# Mutating a nanobody against a Xanthomonas phospholipase

The target, a phospholipase from Xanthomonas: MTLLTSAPAFATGDILTFGADHAPHSFIVYSGGDDDGIGGLVVYWPKIAARSLPAGSTKWDFNREANELRVTFTNPGRNDLPPSFTLEIVGKRGTLTYGKRVLSGTTTWMSGPLKGY

The starting nanobody, numbered sequentially along its chain: QVQLQESGGGLVQAGGSLRLSCAASGSGVEIAVMGWYRQAPGKQRELVAAIIGEDEINYANSVKGRFTISRDNAANTVYLQMNSLKPEDTAVYYCNVLTIDAGGKISNYWGQGTQVTVSS

Predicted complex (target, then binder):
């Protein structure tokens, strides 16, 4: 009997973080979805307290073999949320793009024994 | 720096209940995620329940309907009420807290773990 019926790259409860190098922008990406989706996304944005983003406001694409994750948030018109952004993660590095700004940062994989690096 | 104080584990018969507590202490940080993980011998650590931000809660499928996570924001304490316990719930339970400081830096803290043993 094999215990490997599917090969999820995201186990329930895995946490990937991004922290900008020279700015306070930080992201916690929390896996918990049934379809390899994001179960939650907490965003720390200057002058906005840490916030979960509404589930319908994000699109994501995770290439587990390449350790790549892209998250695109479209602000639905709420002042208590960050502006629309794209977060792109490759391995231990990431890039946050919003408006005309591009911020580099460091990522970590937390709380799971499964590391795709 | 955050310190975590876990309590509430122990030995219980199947069908019984336990309540775990985890108090987070420290200053100058905002708590972004509070949760519980468990690890049984020979198995990987797995999520049990987490509170993300103010109001998003995730449960493992194996505990939905039996376990309830909650928090007391004034005490920076997260609780796990475990009802209808089964032998399969036997594990070391770990509190997990992620914080964000004023500069946006994320830190990850784990408790020392508390044993829960459910006898048949």

Every structure and outcome here is a computed prediction of the interface, not a measurement.

## CDR3 and the target's strands

Trial 1. The binder's I106, in CDR3, rests against target T17, S26 and I28. In terms of binding, is I106A an improvement or a regression over the starting sequence?

Prediction: A large regression. The variant cannot be placed on the target with confidence. Alanine probably leaves empty a space that isoleucine fills, removing a hydrophobic anchor.

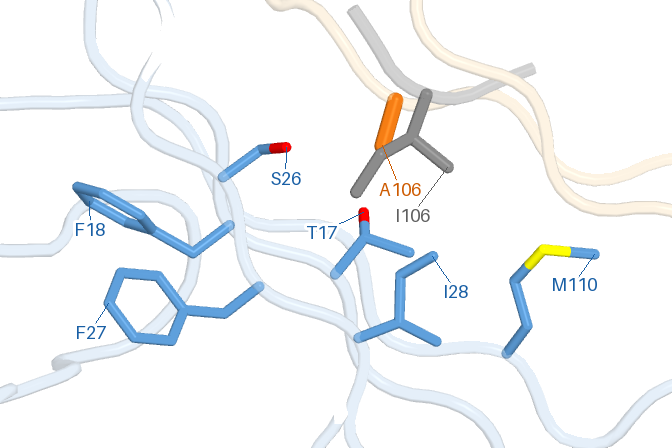
I106A near target T17, S26 and I28, with the old side chain gray, the new one orange and the target's residues blue. Here and below, any dashes link polar atoms that lie close in one sampled model; some don't hold up in repeat predictions, and the text doesn't count them.

Trial 2. Binder E54 in CDR2 has no steady contact, while in CDR3 L98 lies against target I15 and I28 and D101 grazes Y44. What is E54D/L98I/D101E likely to do to binding?

Prediction: Likely enhance it, and this becomes the parent sequence for further mutations. D54 brushes target S52, while I98 and E101 keep their predecessors' partners. The backbone hydrogen bond to target Y44 passes from binder A102 to G103. Isoleucine may fit the hydrophobic patch better, but no mutation is tested alone.

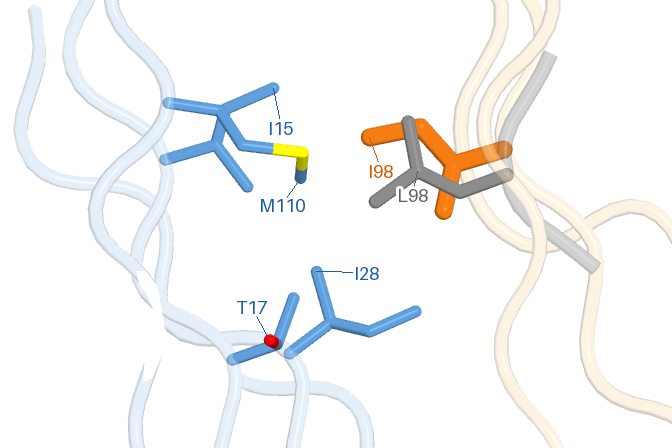
L98I beside target I15, T17, I28 and M110.

Trial 3. Binder E56 skims target G39, A102 skims Y44, and I106 covers T17, S26 and I28. Does E56L/A102V/I106V improve complementarity with the target?

Prediction: No, binding worsens. L56 meets target G40 and V102 remains marginal, while V106 no longer reaches S26. As with alanine, shortening position 106 may cost useful packing, though the other mutations could contribute.

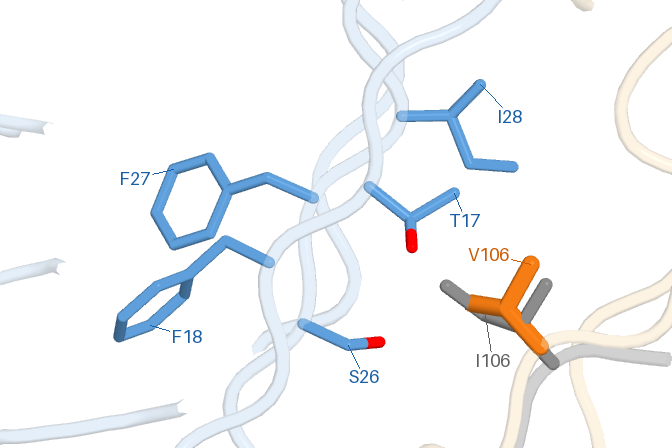
I106V beside target T17, S26 and I28.

Trial 4. Binder D54 lightly touches target S52, and the backbones of G103 and G104 hydrogen-bond to target Y44 and S26. Which direction does binding move with D54V/G103Y/G104V?

Prediction: Downward, with no dependable bound arrangement. Glycine permits tight turns and close backbone approach, so bulky replacements may disrupt the CDR3 tip. The part played by D54V is unknown.

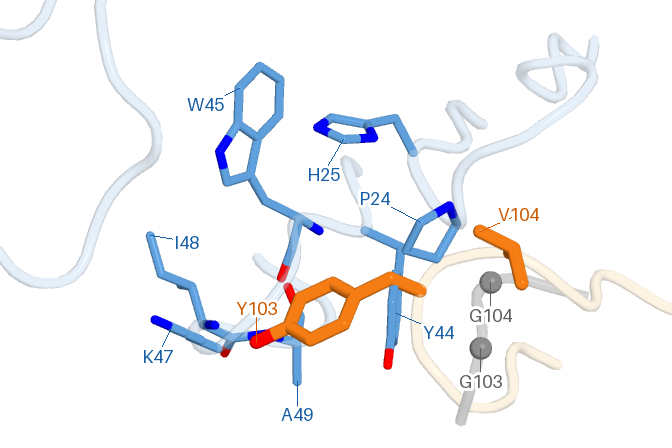
G103Y/G104V laid onto the parent's pose, near target P24, H25, Y44 and W45.

## CDR1 and CDR2 around target Y30

Trial 5. Binder A50 and N58 both sit against target Y30, and E56 grazes G39. Is A50Y/E56L/N58H an improvement or a regression over the parent sequence?

Prediction: A regression. Y50 still touches target Y30, L56 only brushes S52, and H58 contacts G32 and hydrogen-bonds to its backbone. Binder L47 loses Y30, suggesting that the larger rings disturb the fit around this tyrosine.

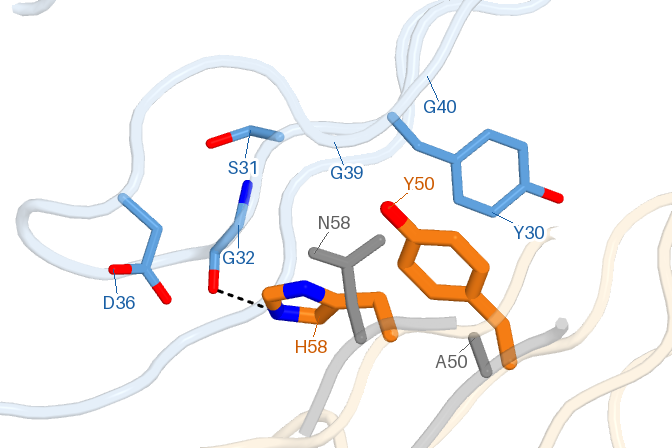
N58H and A50Y around target Y30, G32 and G39.

Trial 6. Binder E30 in CDR1 just reaches target A50, and I52 in CDR2 leans on Y30 and G40. What is E30I/I52V likely to do to binding?

Prediction: Likely enhance it, and both mutations join the parent sequence. I30 settles against target A50, and V52 keeps both partners. In the framework, binder Y37 gains a hydrogen bond to target Y30, and L47 meets T12. A nonpolar partner for the alanine, a smaller residue beside the tyrosine, or both could explain the gain.

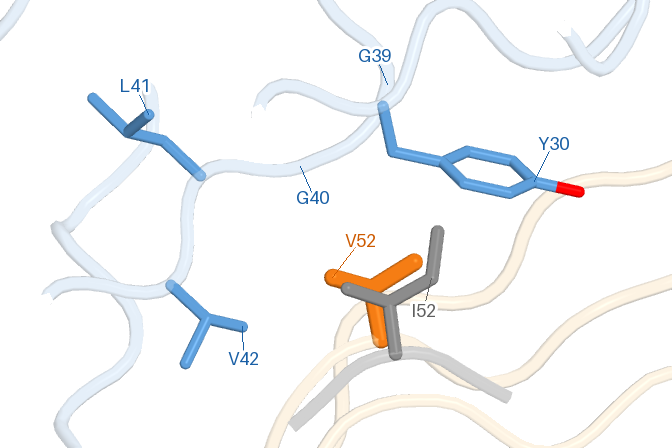
I52V beside target Y30, G40 and V42.

Trial 7. Binder A32 contacts target V42, G53 skims V42 and S52, and A102 skims Y44. Does A32L/G53A/A102V improve complementarity?

Prediction: No, binding worsens. The nanobody shifts: L32 meets target I28, A53 grazes A50, and V102 has no steady partner. Binder Y37 gains target I15 and Q39 reaches P113 and L114, but I30 loses A50, V33 loses Y30, and Y37 loses its bond to the G13 backbone. The added bulk may force this unfavorable trade.

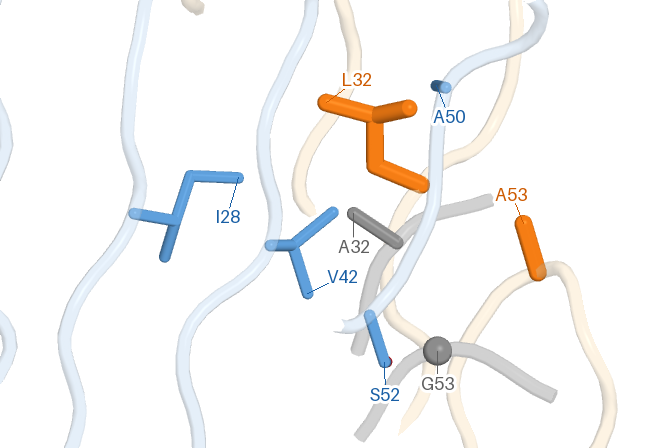
A32L and G53A near target I28, V42, A50 and S52.

Trial 8. Binder E56 makes only glancing contact with target G39, L53 and A55. Which direction does binding move with E56R?

Prediction: Upward, and R56 enters the parent sequence. It hydrogen-bonds to the backbone of target I38 and rests against A55, although binder D54 loses a backbone bond to S52. Arginine's reach and ability to donate hydrogen bonds probably suit the exposed backbone. Removing a negative charge near target D34 and D36 may also help.

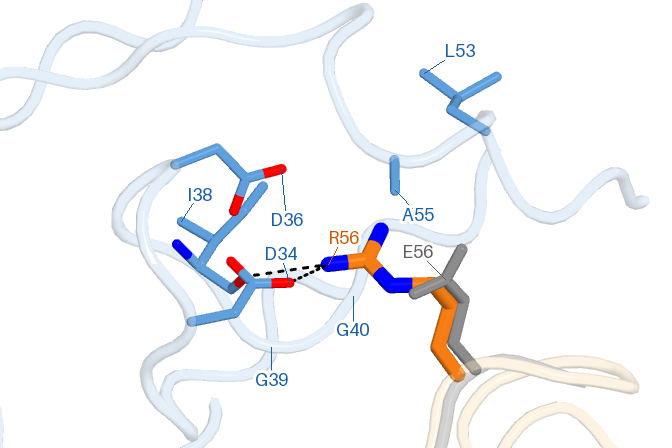
E56R among target D34, D36, I38 and A55.

## The flanks of CDR3 and CDR2

Trial 9. In CDR3, binder E101 grazes target Y44, S107 has no steady partner, and N108 lies against M110. Is E101D/S107T/N108I an improvement or a regression?

Prediction: A regression. D101 still grazes target Y44, T107 stays free, and I108 keeps M110. Binder A102 even gains a backbone bond to Y44, so the contacts do not explain the decline.

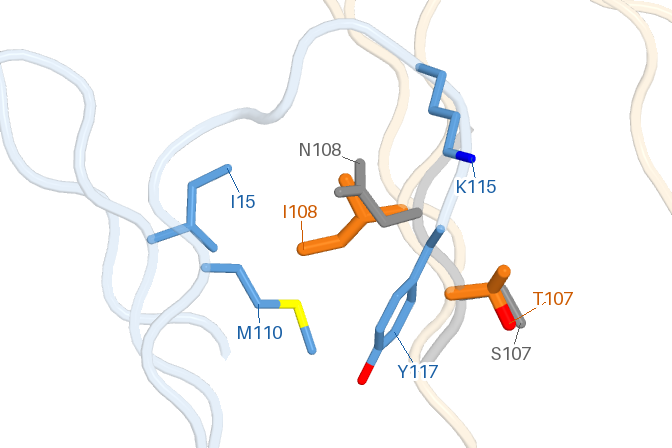
N108I and S107T near target I15, M110, K115 and Y117.

Trial 10. Binder N58 touches target Y30, G32 and G39 and hydrogen-bonds to the G39 backbone, while N96 brushes I15 and A102 brushes Y44. What is N58G/N96E/A102K likely to do to binding?

Prediction: Likely diminish it greatly. E96 bonds to target S111 and K102 stays peripheral, but G58 retains only a faint touch on Y30. Binder V33 loses Y30, and Y37 loses its bonds to G13 and Y30. Removing the asparagine plausibly loosens this region, though the new charges may share the blame.

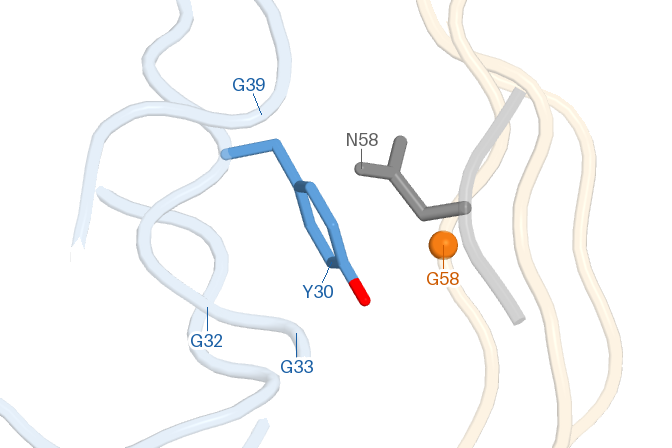
N58G beside target Y30, G32 and G39.

Trial 11. Binder R56 bonds to the target I38 backbone and touches A55, while I106 covers T17, S26 and I28. Does R56I/I106F improve complementarity?

Prediction: No, binding worsens sharply. I56 meets target G40 but cannot replace arginine's hydrogen bond, and binder Y37 loses its bond to G13. F106 adds target F27 to its partners, yet the ring may be too large for the site. Either mutation could drive the loss.

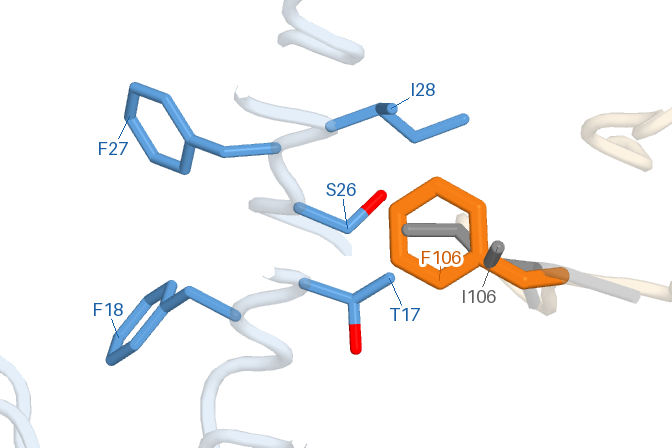
I106F against target T17, S26, F27 and I28.

## CDR2 and the loop around target S52

Trial 12. Binder G53 lies just within reach of target V42 and S52. Which direction does binding move with G53T?

Prediction: Steeply downward. T53 only grazes target S52. Binder D54 gains a hydrogen bond there, but V52 loses Y30 and G40, and R56 loses its bond to I38. In this setting, threonine seems to push its CDR2 neighbors off their partners.

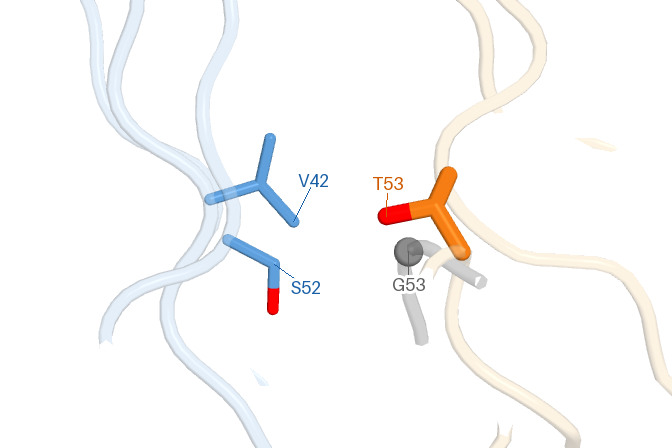
G53T near target V42 and S52.

Trial 13. Binder V52 rests on target Y30 and G40, and R56 engages I38 and A55. Is V52T/R56K an improvement or a regression?

Prediction: A regression. T52 contacts target Y30 and V42, both T52 and D54 hydrogen-bond to S52, and K56 moves against that serine. The I38 bond disappears, as do the contacts of binder I30 with target A50, A32 with V42, and Y37 with G13. Positive charge alone may not substitute for arginine, though V52T clouds the comparison.

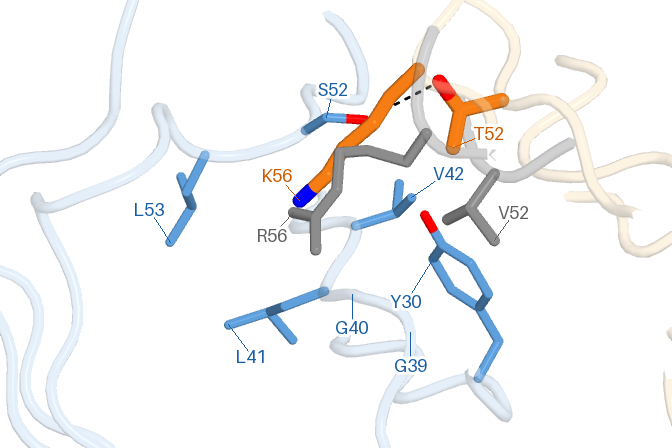
R56K and V52T near target Y30, V42, S52 and L53.

Trial 14. Binder V52 contacts target Y30 and G40, G53 skims V42 and S52, and N108 touches M110. What is V52I/G53D/N108D likely to do to binding?

Prediction: Likely diminish it greatly. I52 trades target Y30 for V42, D53 just brushes S52, and D108 stays against M110. The bonds from binder Y37 to target Y30 and from R56 to I38 vanish. Crowding in CDR2 and a charge beside nonpolar methionine are both plausible causes.

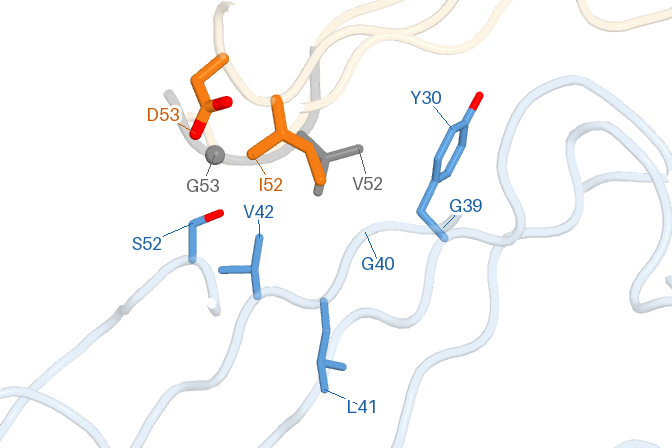
V52I and G53D near target Y30, G40, V42 and S52.

Trial 15. Binder R56 holds the target I38 backbone and touches A55, while E101 grazes Y44. Does R56M/E101F improve complementarity?

Prediction: No, binding worsens. M56 lies against target G40, and F101 gets no firmer hold on Y44. Methionine is long but lacks arginine's hydrogen-bond donors, a likely cost shared by the other nonpolar residues tried at 56.

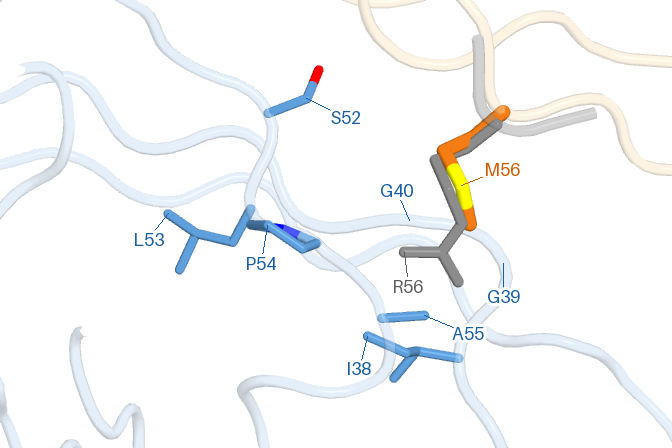
R56M near target I38, G40 and A55.

Trial 16. Binder G53 skims target V42 and S52, A102 skims Y44, and N108 meets M110. Which direction does binding move with G53T/A102S/N108V?

Prediction: Upward, and all three mutations enter the parent sequence. The nanobody shifts, with T53 against target A50, S102 still grazing Y44, and V108 on M110. Binder Y37 gains target I15, Q39 gains P113, and R45 takes over from Y37 in bonding to the G13 backbone. Binder I30 and A32 lose target A50 and V42.

Since G53T alone is harmful, its companions probably allow a seating that accommodates it. Valine should suit methionine, but isoleucine at 108 brings no gain in trial 9's combination, so hydrophobicity alone is an incomplete explanation.

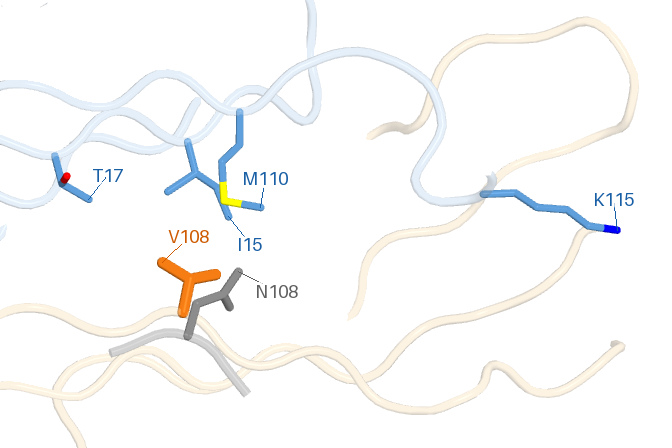
N108V near target I15, T17, M110 and K115.

Trial 17. Binder T53 now sits against target A50. Is T53Q an improvement or a regression?

Prediction: A regression. Q53 only brushes target A50, while binder V52 loses Y30, D54 loses R51, and L47 loses its backbone bond to T12. Compact threonine probably fits this seating better than long, polar glutamine.

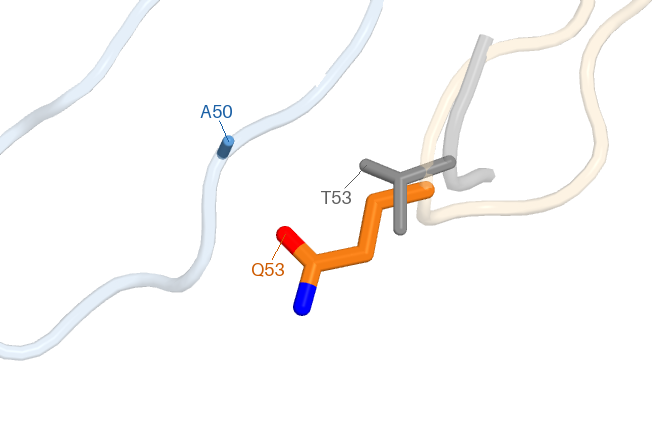
T53Q beside target A50.

Trial 18. Binder V52 contacts target Y30 and V42, T53 contacts A50, and Y59 grazes G33 and D34. What is V52L/T53H/Y59F likely to do to binding?

Prediction: Likely diminish it greatly. L52 swaps target V42 for G40, H53 leaves A50 to skim S52, and F59 remains marginal. Binder I30 regains target A50, but D54 loses R51 and its bond to the S52 backbone, and R56 loses S52. The larger side chains at 52 and 53 may displace CDR2.

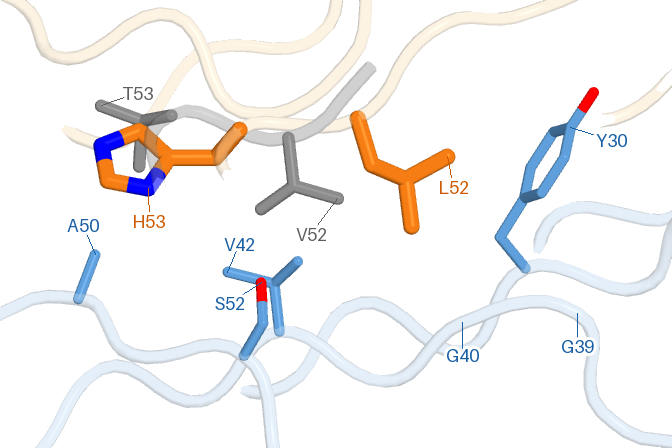
V52L and T53H near target Y30, G40, V42, A50 and S52.

## The whole interface

The best design comes from trial 16 and carries E30I/I52V/G53T/E54D/E56R/L98I/D101E/A102S/N108V. It is predicted to bind far better than the start, with a confidently modelled interface.

Its sequence: QVQLQESGGGLVQAGGSLRLSCAASGSGVIIAVMGWYRQAPGKQRELVAAIVTDDRINYANSVKGRFTISRDNAANTVYLQMNSLKPEDTAVYYCNVITIESGGKISVYWGQGTQVTVSS

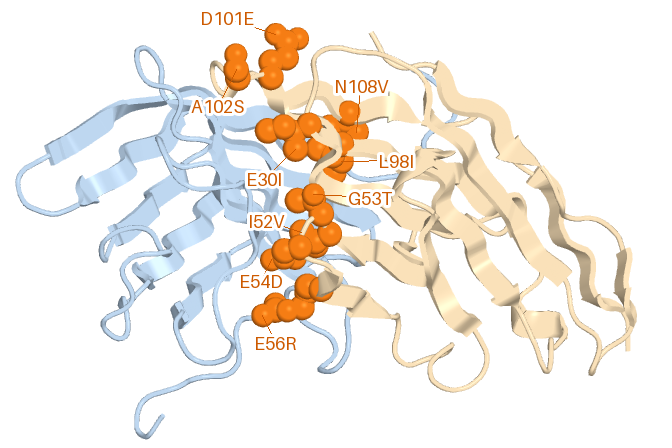
The final complex, with the target pale blue, the binder pale orange and the side chains that differ from the start as orange spheres.

What does this target want from a binder?

On its strands, the predictions favor branched hydrophobic side chains in CDR3: binder I98, I100 and I106 surround target I28, and V108 meets M110. Isoleucine is the best residue tried at 106. Glycines at 103 and 104 appear worth keeping, with G104 bonding to target S26 through its backbone.

Around target Y30, the predictions favor compact binder residues at A50 and V52, alongside the hydrogen-bonding N58. The neighboring target loop suits polar partners: binder D54 bonds to S52, and R56 bonds to exposed backbone, at L53 in the final model. Threonine at binder 53 is favored only together with A102S/N108V.

The binder's framework also carries the modelled interface. Y37, Q39, R45 and W110 engage the target around G13, I15 and M110 to L114, and K64 forms a salt bridge with D34.

The predictions argue against shrinking I106, replacing R56 or N58, and adding bulk at binder positions 50, 52 and 53 or at the CDR3 glycines, though much of that evidence comes from combined mutations. They also warn against trusting a new contact that comes at the expense of its neighbors' fit.